Mutations to a nanobody against a Terrabacteria glycosyltransferase

The surface under review is a patch of helix, strand and connecting loops on a glycosyltransferase from the Terrabacteria group, possibly a single domain of the enzyme. It mixes acidic, basic and nonpolar side chains. Every complex described here is a model, and every binding outcome a prediction drawn from it.

Target sequence: MSRIISIVTPAYRAVPEYIIDAYKSLATQRIPSGWDWEWIVQADGIDEVGIAEHLPDDERIHFAVGRHGGPGVARTLALGRVQGEFVKVLDADD

Starting nanobody sequence: QVQLQESGGGLVQPGGSLRLSCAASGTISSRHFLGWYRQAPGKERELVASIDSRGGTAYAESVEGRFTISRDNVKNTLYLQMNSLKPEDTAMYYCRDYKNKSWGQGTQVTVSS

Co-folded model of the target and the binder:
């Protein structure tokens, strides 16, 4: 019955190391009692970089591929899969 | 290691239907991204459909409205229902789980009159 914070990452030309570091931050964060998070990772088209290979086996992570259209399309597709009460965008290129 | 086995391909006339299946073996129940790709001779592999761990779907523009991806988590099986098939859909079809870093052998779909 946890309330959910949705983290959205459009993985356009993402660097795998940044994805790994982002997960570590999410997994070790302190969150208030009664809250949890989901991480919605959206590739731009085919996952050519292989982001999926670097994602941990964590049921809070929701990865998908979709049509090619650049980071804006990937962000829009990811936003359509949000289920949380709050949404935070975490870009993979930071 | 989890193995993926594609099946359900065959020869069909234009306008026909096929249902592809992808069975996962092993002890690890998939809760992750699953998808179908296809590759026609001389072309690169392309996304056909994907489904995430909560049932969210995405489709290539060329197949949207004709193909439907679905999953049976109890049977650990992924499906692709292909309707209104066209000759352009002729290809080798592959399923993919993100935990598997290699491609399987695929199942051939041939749409010809």
């Amino acid at each position: 019955m946890s309330r959910i914070i949705s983290i959205v990452t459009p993985a356009y030309r993402a660097v795998p190391e940044y994805i790994i570091d982002a997960y570590k931050s999410l997994a070790t964060q302190r969150i208030p009692s009664g809250w949890d998070w989901e991480w919605i990772v959206q590739a731009d088209g085919i996952d050519e970089v292989g982001i999926a290979e670097h994602l941990p086996d964590d049921e809070r992570i929701h990865f998908a591929v979709g049509r090619h259209g650049g980071p804006g399309v990937a962000r829009t597709l990811a936003l359509g899969r949000v289920q949380g009460e709050f949404v935070k965008v975490l870009d993979a290129d930071d | 290691q989890v193995q993926l086995q594609e099946s359900g391909g065959g020869l069909v006339q234009p306008g026909g239907s096929l249902r592809l299946s992808c069975a996962a073996s092993g002890t690890i129940s998939s809760r992750h991204f699953l998808g179908w790709y296809r590759q026609a001779p001389g072309k690169e592999r392309e996304l056909v459909a994907s489904i995430d761990s909560r049932g969210g779907t995405a489709y290539a523009e060329s197949v949207e409205g004709r193909f439907t991806i679905s999953r049976d988590n109890v049977k650990n099986t992924l499906y692709l229902q292909m309707n209104s098939l066209k000759p352009e859909d002729t290809a080798m079809y592959y399923c993919r789980d993100y935990k598997n870093k290699s491609w399987g052998q695929g199942t051939q779909v041939t749409v010809s009159s």

Residues are numbered sequentially along each chain, without an antibody numbering scheme. All mutations are in the binder's three binding loops, CDR1, CDR2 and CDR3. Each mutant is built on and compared with the template, meaning the best design so far. The first template is the starting nanobody, which has no reliable placement on the target.

Swapped into the template, Ser53Leu + Tyr98Gln leaves predicted binding about the same. Gln98 in CDR3 hydrogen-bonds to the backbone of target Leu55, while Leu53 in CDR2 finds no lasting partner. The pair is not kept.

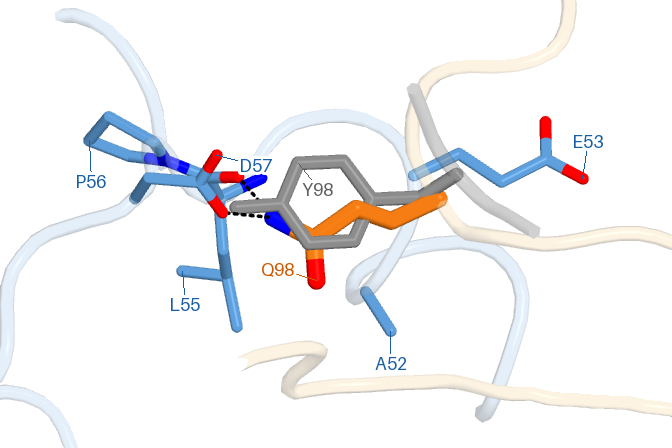
Tyr98Gln near target Glu53, Leu55 and Asp57, with the old binder overlaid on the new pose, the old side chain gray, the new one orange and target residues blue. These views use one predicted model apiece and draw its polar contacts as dashes; the text follows the consensus of the predictions, so the two can differ.

Once Arg31Lys + Asp52Glu + Arg54His + Tyr98Leu is made, the predicted interaction is undermined. The changes span all three loops, but neither mutant nor template settles on the target, so contacts offer no explanation.

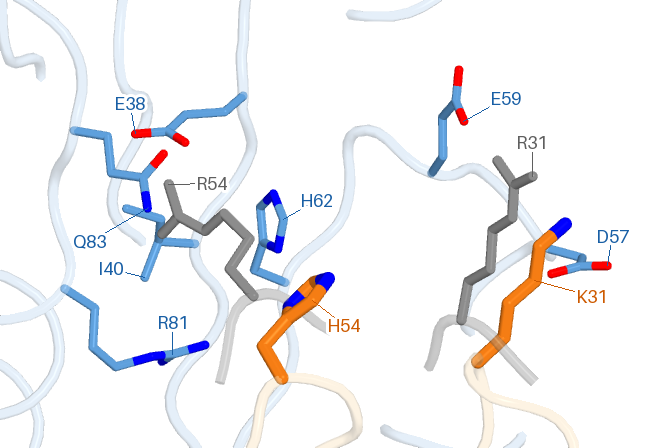
Arg54His and Arg31Lys with target Ile40, Glu59, His62 and Arg81.

Mutant Asp52Tyr + Tyr98His shows a loss in computed affinity. CDR2 trades a negative charge for a ring, and CDR3 takes a smaller ring. The placement remains uncertain, as does the cause.

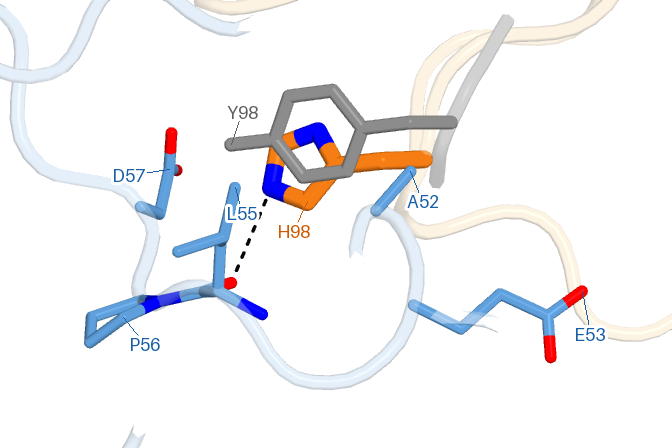
Tyr98His with target Ala52, Glu53 and Leu55.

In the Phe33Trp + Ser53His + Arg54Leu + Lys99Asn mutant, the binder's modeled hold is weaker. Larger side chains in CDR1 and CDR2 and the removal of two positive charges yield no dependable complex to interpret.

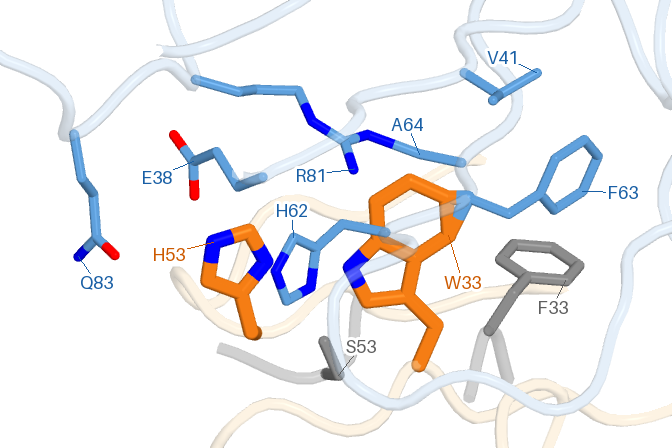
Phe33Trp and Ser53His with target His62, Phe63 and Ala64.

Under Tyr98Phe + Lys99Arg, predicted binding is essentially unaffected. These conservative CDR3 changes preserve a ring and a positive charge, and the binder still lacks a defined position. The starting nanobody remains the template.

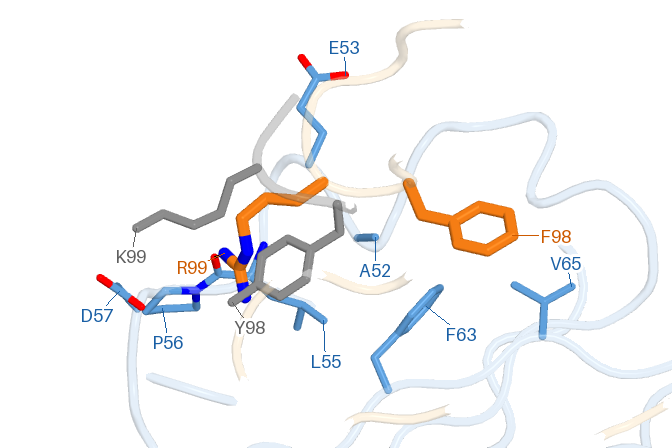
Tyr98Phe and Lys99Arg with target Ala52, Glu53, Asp57 and Phe63.

As a result of Ser29Lys + Arg31Asn + Arg54Phe + Lys99Ile, predicted affinity increases sharply. The binder now has a defined position. In CDR1, Lys29 forms a salt bridge with target Glu59, which Asn31 only grazes. Phe54 lies against target Ile40, His62, Ala64 and Arg81, and Ile99 against target Asp57. A ring plausibly suits the partly nonpolar patch beside Arg81 better than another positive charge does, though no mutation can be credited alone. All four enter the template.

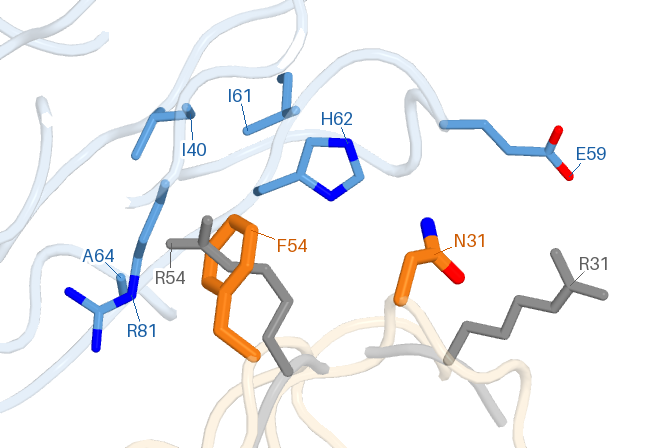
Arg54Phe and Arg31Asn with target Ile40, Glu59, His62 and Arg81, the old binder overlaid on the new pose.

Introducing Ser53Asn + Tyr98Arg does not appreciably alter predicted binding. Asn53 hydrogen-bonds to the backbone of target Phe63, which serine only brushed. Arg98 keeps tyrosine's contact with target Ala52 and exchanges packing on Glu53 for a hydrogen bond to the Leu55 backbone. Binder His32 gains a bond to target Asp57, but binder Phe33 leaves target Val65. Gains and losses may cancel, and the template stands.

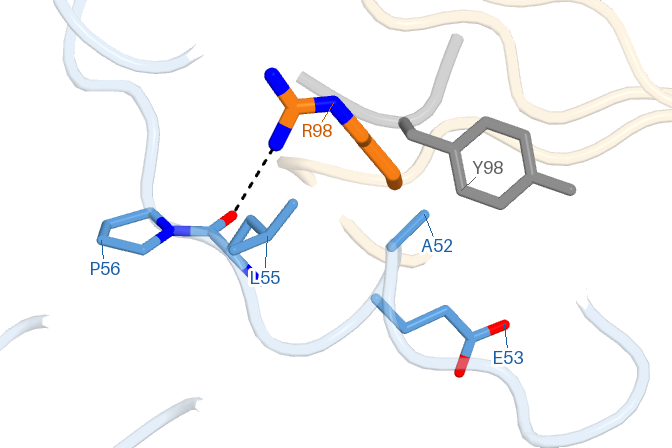
Tyr98Arg with target Ala52, Glu53 and Leu55.

With Asp52Tyr + Ala58Val made, the modeled interaction is severely undermined. The binder loses its defined position. In the template, Asp52 hydrogen-bonds to the backbone of target Val65 and pairs with Arg81, while Ala58 rests on target Ile46 and Val65. Tyrosine cannot supply that salt bridge, and either larger side chain may crowd CDR2.

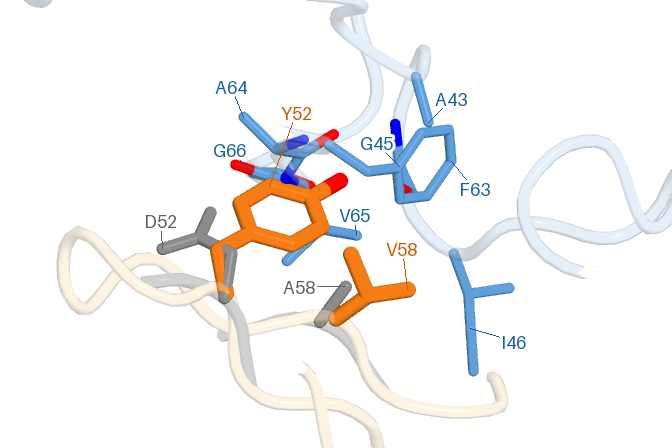
Asp52Tyr and Ala58Val overlaid on the earlier pose, with target Ile46, Ala64 and Val65.

Mutant Ser50Pro + Ser53Gly + Thr57Val + Tyr59Asn shows a large loss in predicted affinity. No reliable complex remains, although these CDR2 residues only skimmed the target, around Ile46 and from His62 to Gly66. Such light contacts explain little. Proline and glycine may instead disturb the shape that presents binder Asp52 and Phe54.

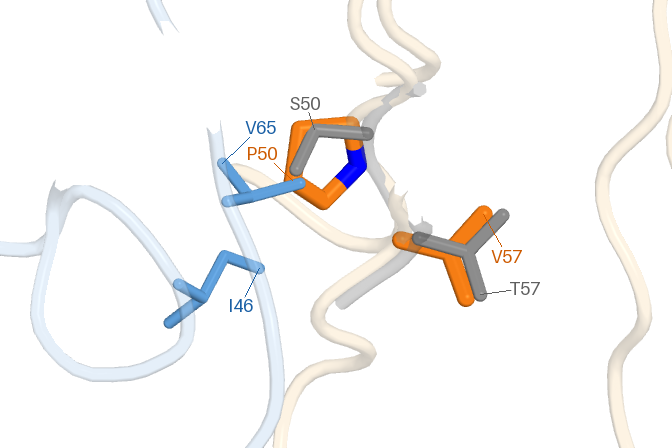
Ser50Pro and Thr57Val overlaid on the earlier pose, with target Ile46 and Val65.

In the His32Ala + Tyr98Phe mutant, the predicted hold is stronger. Position 32 in CDR1 has no steady partner before or after, and Phe98 covers target Ala52 and Glu53 as tyrosine did. The differences lie elsewhere: binder Lys29 now pairs with target Asp57, and binder Asn31 bonds to the backbone of target Asp58 and Ile61, although binder Phe54 leaves target Ile40. The smaller alanine may let CDR1 settle closer. Both mutations are carried forward.

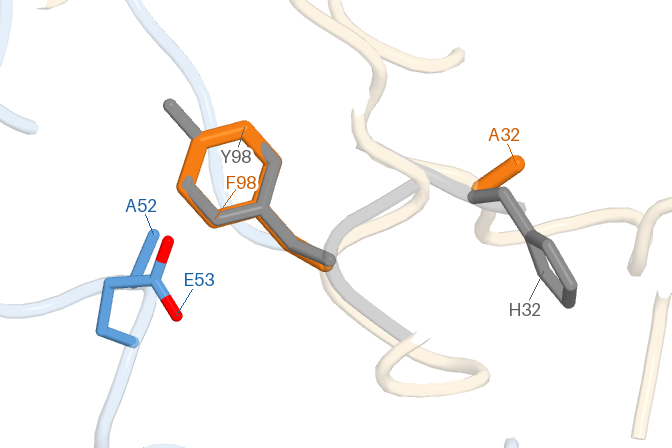
Tyr98Phe and His32Ala with target Ala52 and Glu53.

Under Asn31Trp + Asp52Phe, predicted binding is far worse. Bulky rings replace two small polar residues that bonded to target backbone, Asn31 at Asp58 and Ile61, and Asp52 at Val65. The salt bridge to target Arg81 is no longer possible, and the binder has no settled position. Both sites appear to need compact polar groups, though their effects are not separated.

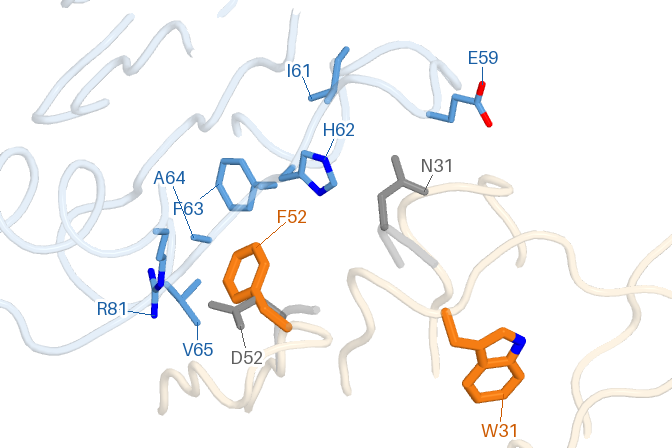
Asp52Phe and Asn31Trp overlaid on the earlier pose, with target Ile61, Val65 and Arg81.

As a result of Phe98Val + Lys101Val, computed affinity decreases steeply. In the template, Phe98 covers target Ala52 and Glu53, and Lys101 hydrogen-bonds to the backbone of Glu53 and Leu55. The mutant has no reliable placement, perhaps because short valines can neither reach as far nor offer side-chain hydrogen bonds.

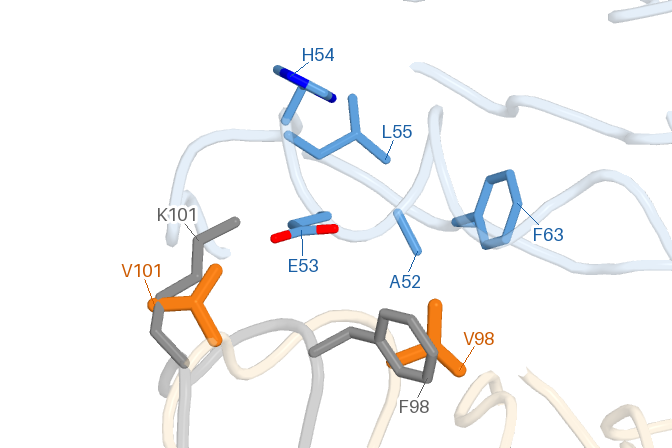
Phe98Val and Lys101Val with target Ala52, Glu53 and Leu55.

Swapped into the template, Phe33Leu + Phe54Asp impairs predicted binding. Phe33 spanned target Ala52, Phe63 and Val65, whereas leucine reaches only Phe63. Asp54 forms a salt bridge with target Arg81 but gives up the ring's packing on His62 and Ala64. The new charge pair apparently cannot make up for the surface lost at both sites.

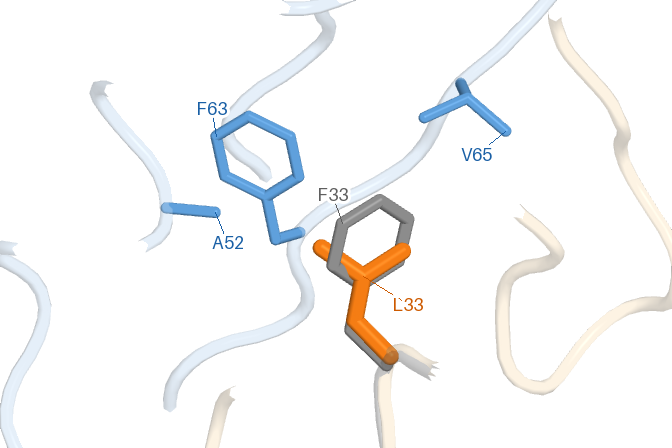
Phe33Leu with target Ala52, Phe63 and Val65.

Once Lys29Arg + Asn31Phe + Phe54Asn + Thr57Ile is made, the predicted interaction is greatly weakened. Arg29 keeps the charge but misses the salt bridge to target Asp57, and Phe31 makes none of asparagine's backbone bonds. Asn54 only grazes target Arg81, while Ile57 stays as peripheral as threonine. Losing the CDR1 anchors and the CDR2 ring together probably explains the drop.

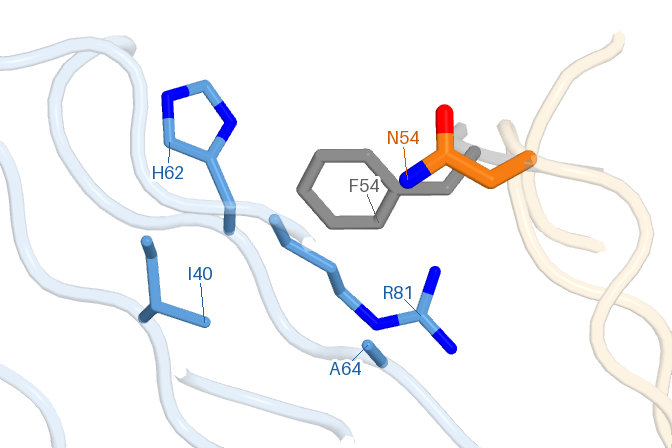
Phe54Asn with target His62, Ala64 and Arg81.

Mutant Ser50Glu + Phe98Lys shows no real change in predicted affinity. Unlike the barely engaged serine, Glu50 presses against target Ile46, Asp47 and Val65 and bonds to the Asp47 backbone, but brings like charges together. Lys98 exchanges packing on target Ala52 and Glu53 for a salt bridge with Asp47. The trades seem to balance, and neither mutation is kept.

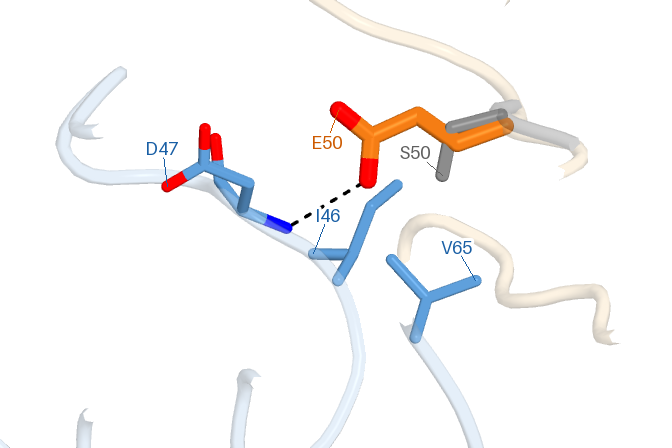
Ser50Glu with target Ile46, Asp47 and Val65.

In the Phe33Val + Ala58Tyr mutant, the modeled hold is weaker. Val33, like leucine before it, retains only target Phe63. Tyr58 keeps alanine's partners and adds a bond to the backbone of target Gly66, and binder Ser53 gains bonds to Phe63. However, binder Asp52 loses its salt bridge with target Arg81. The missing ring and charge pair probably outweigh the additions.

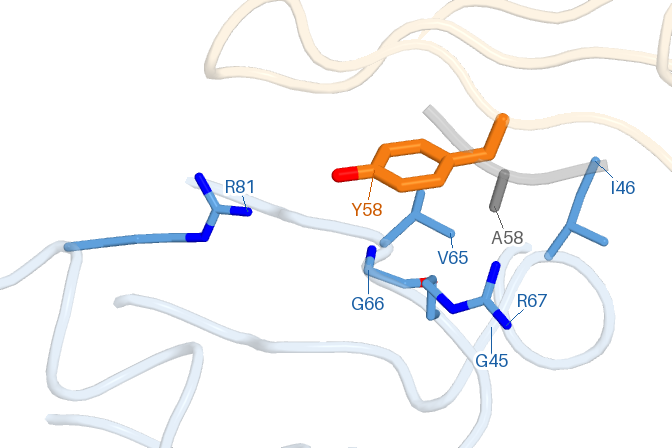
Ala58Tyr with target Ile46, Val65, Gly66 and Arg81.

Under Ser50Ala + Phe54Trp, predicted binding is better. Ala50 packs against target Val49, where serine only brushed Ile46 and Val65. Trp54 keeps phenylalanine's partners, target His62, Ala64 and Arg81, with a broader ring. Binder Phe33 and framework Leu47 also reach Val49, although the bond from binder Asn31 to target Asp58 is among the contacts lost. A fuller nonpolar cluster around Val49 may account for the gain, and the pair joins the template.

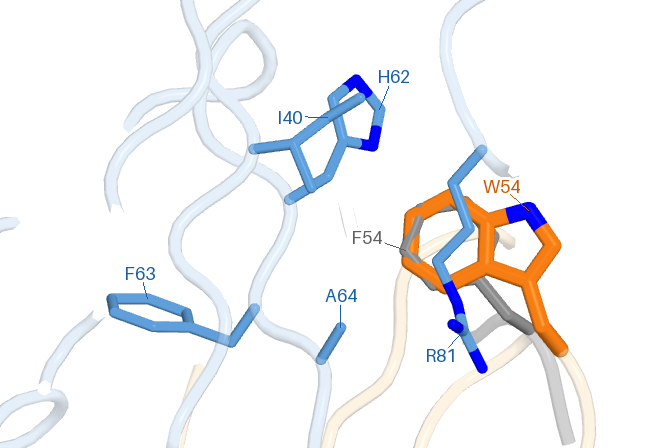
Phe54Trp with target His62, Ala64 and Arg81.

As a result of Phe33Ile + Thr57Ser, predicted affinity decreases. Phe33 touched target Val49, Ala52, Phe63, Ala64 and Val65, but isoleucine keeps only Phe63, and binder Lys101 loses its bonds to the Ala52 and Leu55 backbone while gaining one to Glu53. Position 57 stays marginal, so the missing ring is the likelier cause.

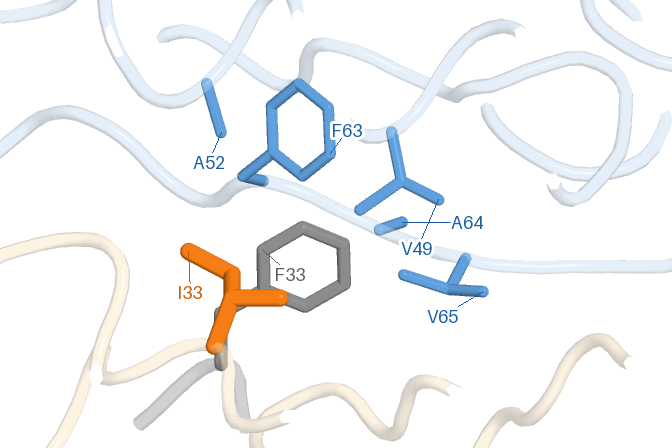
Phe33Ile with target Val49, Ala52, Phe63 and Val65.

Introducing Trp54Met + Asn100Ser impairs predicted binding. Methionine stays against target Arg81 but no longer covers His62 or Ala64, and Ser100 in CDR3 drops asparagine's faint contact with target Asp57. A flexible chain seems a poor substitute for the flat ring.

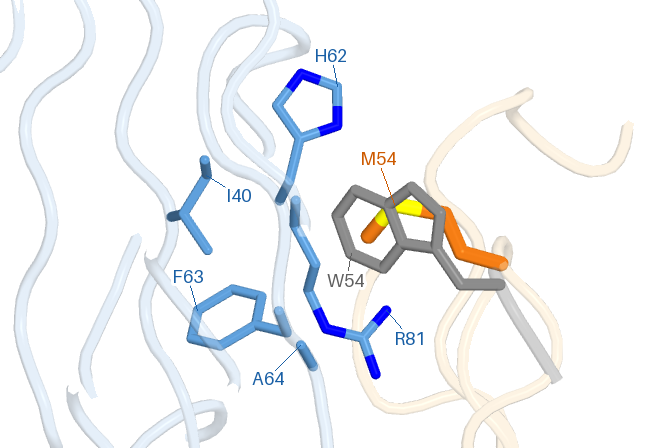
Trp54Met with target His62, Ala64 and Arg81.

The best design overall is the template formed by Ser50Ala + Phe54Trp. It differs from the start by Ser29Lys + Arg31Asn + His32Ala + Ser50Ala + Arg54Trp + Tyr98Phe + Lys99Ile, has a confidently modeled interface, and is predicted to bind far better.

Final sequence: QVQLQESGGGLVQPGGSLRLSCAASGTIKSNAFLGWYRQAPGKERELVAAIDSWGGTAYAESVEGRFTISRDNVKNTLYLQMNSLKPEDTAMYYCRDFINKSWGQGTQVTVSS

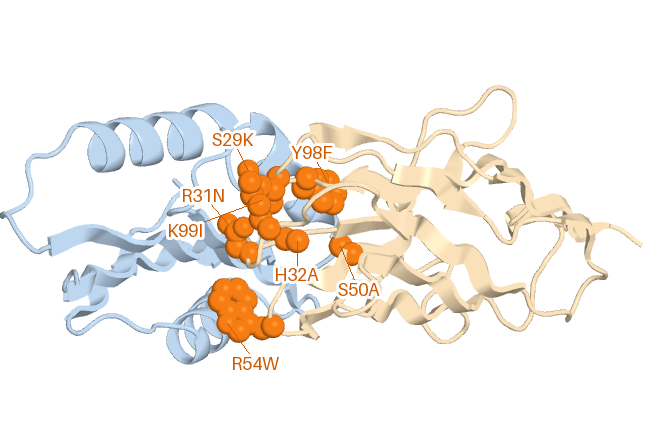
The whole final complex, with the target pale blue, the binder pale orange and side chains that differ from the start as orange spheres.

The predictions favor a nonpolar center with aromatic residues at two binder positions. Phe33 spans the target surface formed by Val49, Ala52 and Phe63 to Val65, and Trp54 covers target His62, Ala64 and Arg81. Binder Leu47, Ala50 and Phe98 close around target Val49, with Ala58 on target Ile46 and Ile99 on target Asp57 and Phe63. Position 98 is more permissive, since lysine and arginine each appear in mutants with unchanged predicted binding.

Around this center, the models favor matched charges and backbone hydrogen bonds. Binder Asp52 pairs with target Arg81 and bonds to the Val65 backbone, while binder Lys29 and Arg96 pair with target Asp57 and Glu53, respectively. Binder Asn31 bonds to the target backbone at Ile61, and binder Lys101 at Ala52 and Leu55.

They disfavor smaller aliphatic residues at binder position 33, giving up the ring at 54, bulky rings at 31 or 52, valines at 98 and 101 together, and extensive changes to CDR2 that include proline and glycine. Because every mutant combines mutations, these preferences are inferences, best supported where the pattern recurs, as at 33, 52 and 54.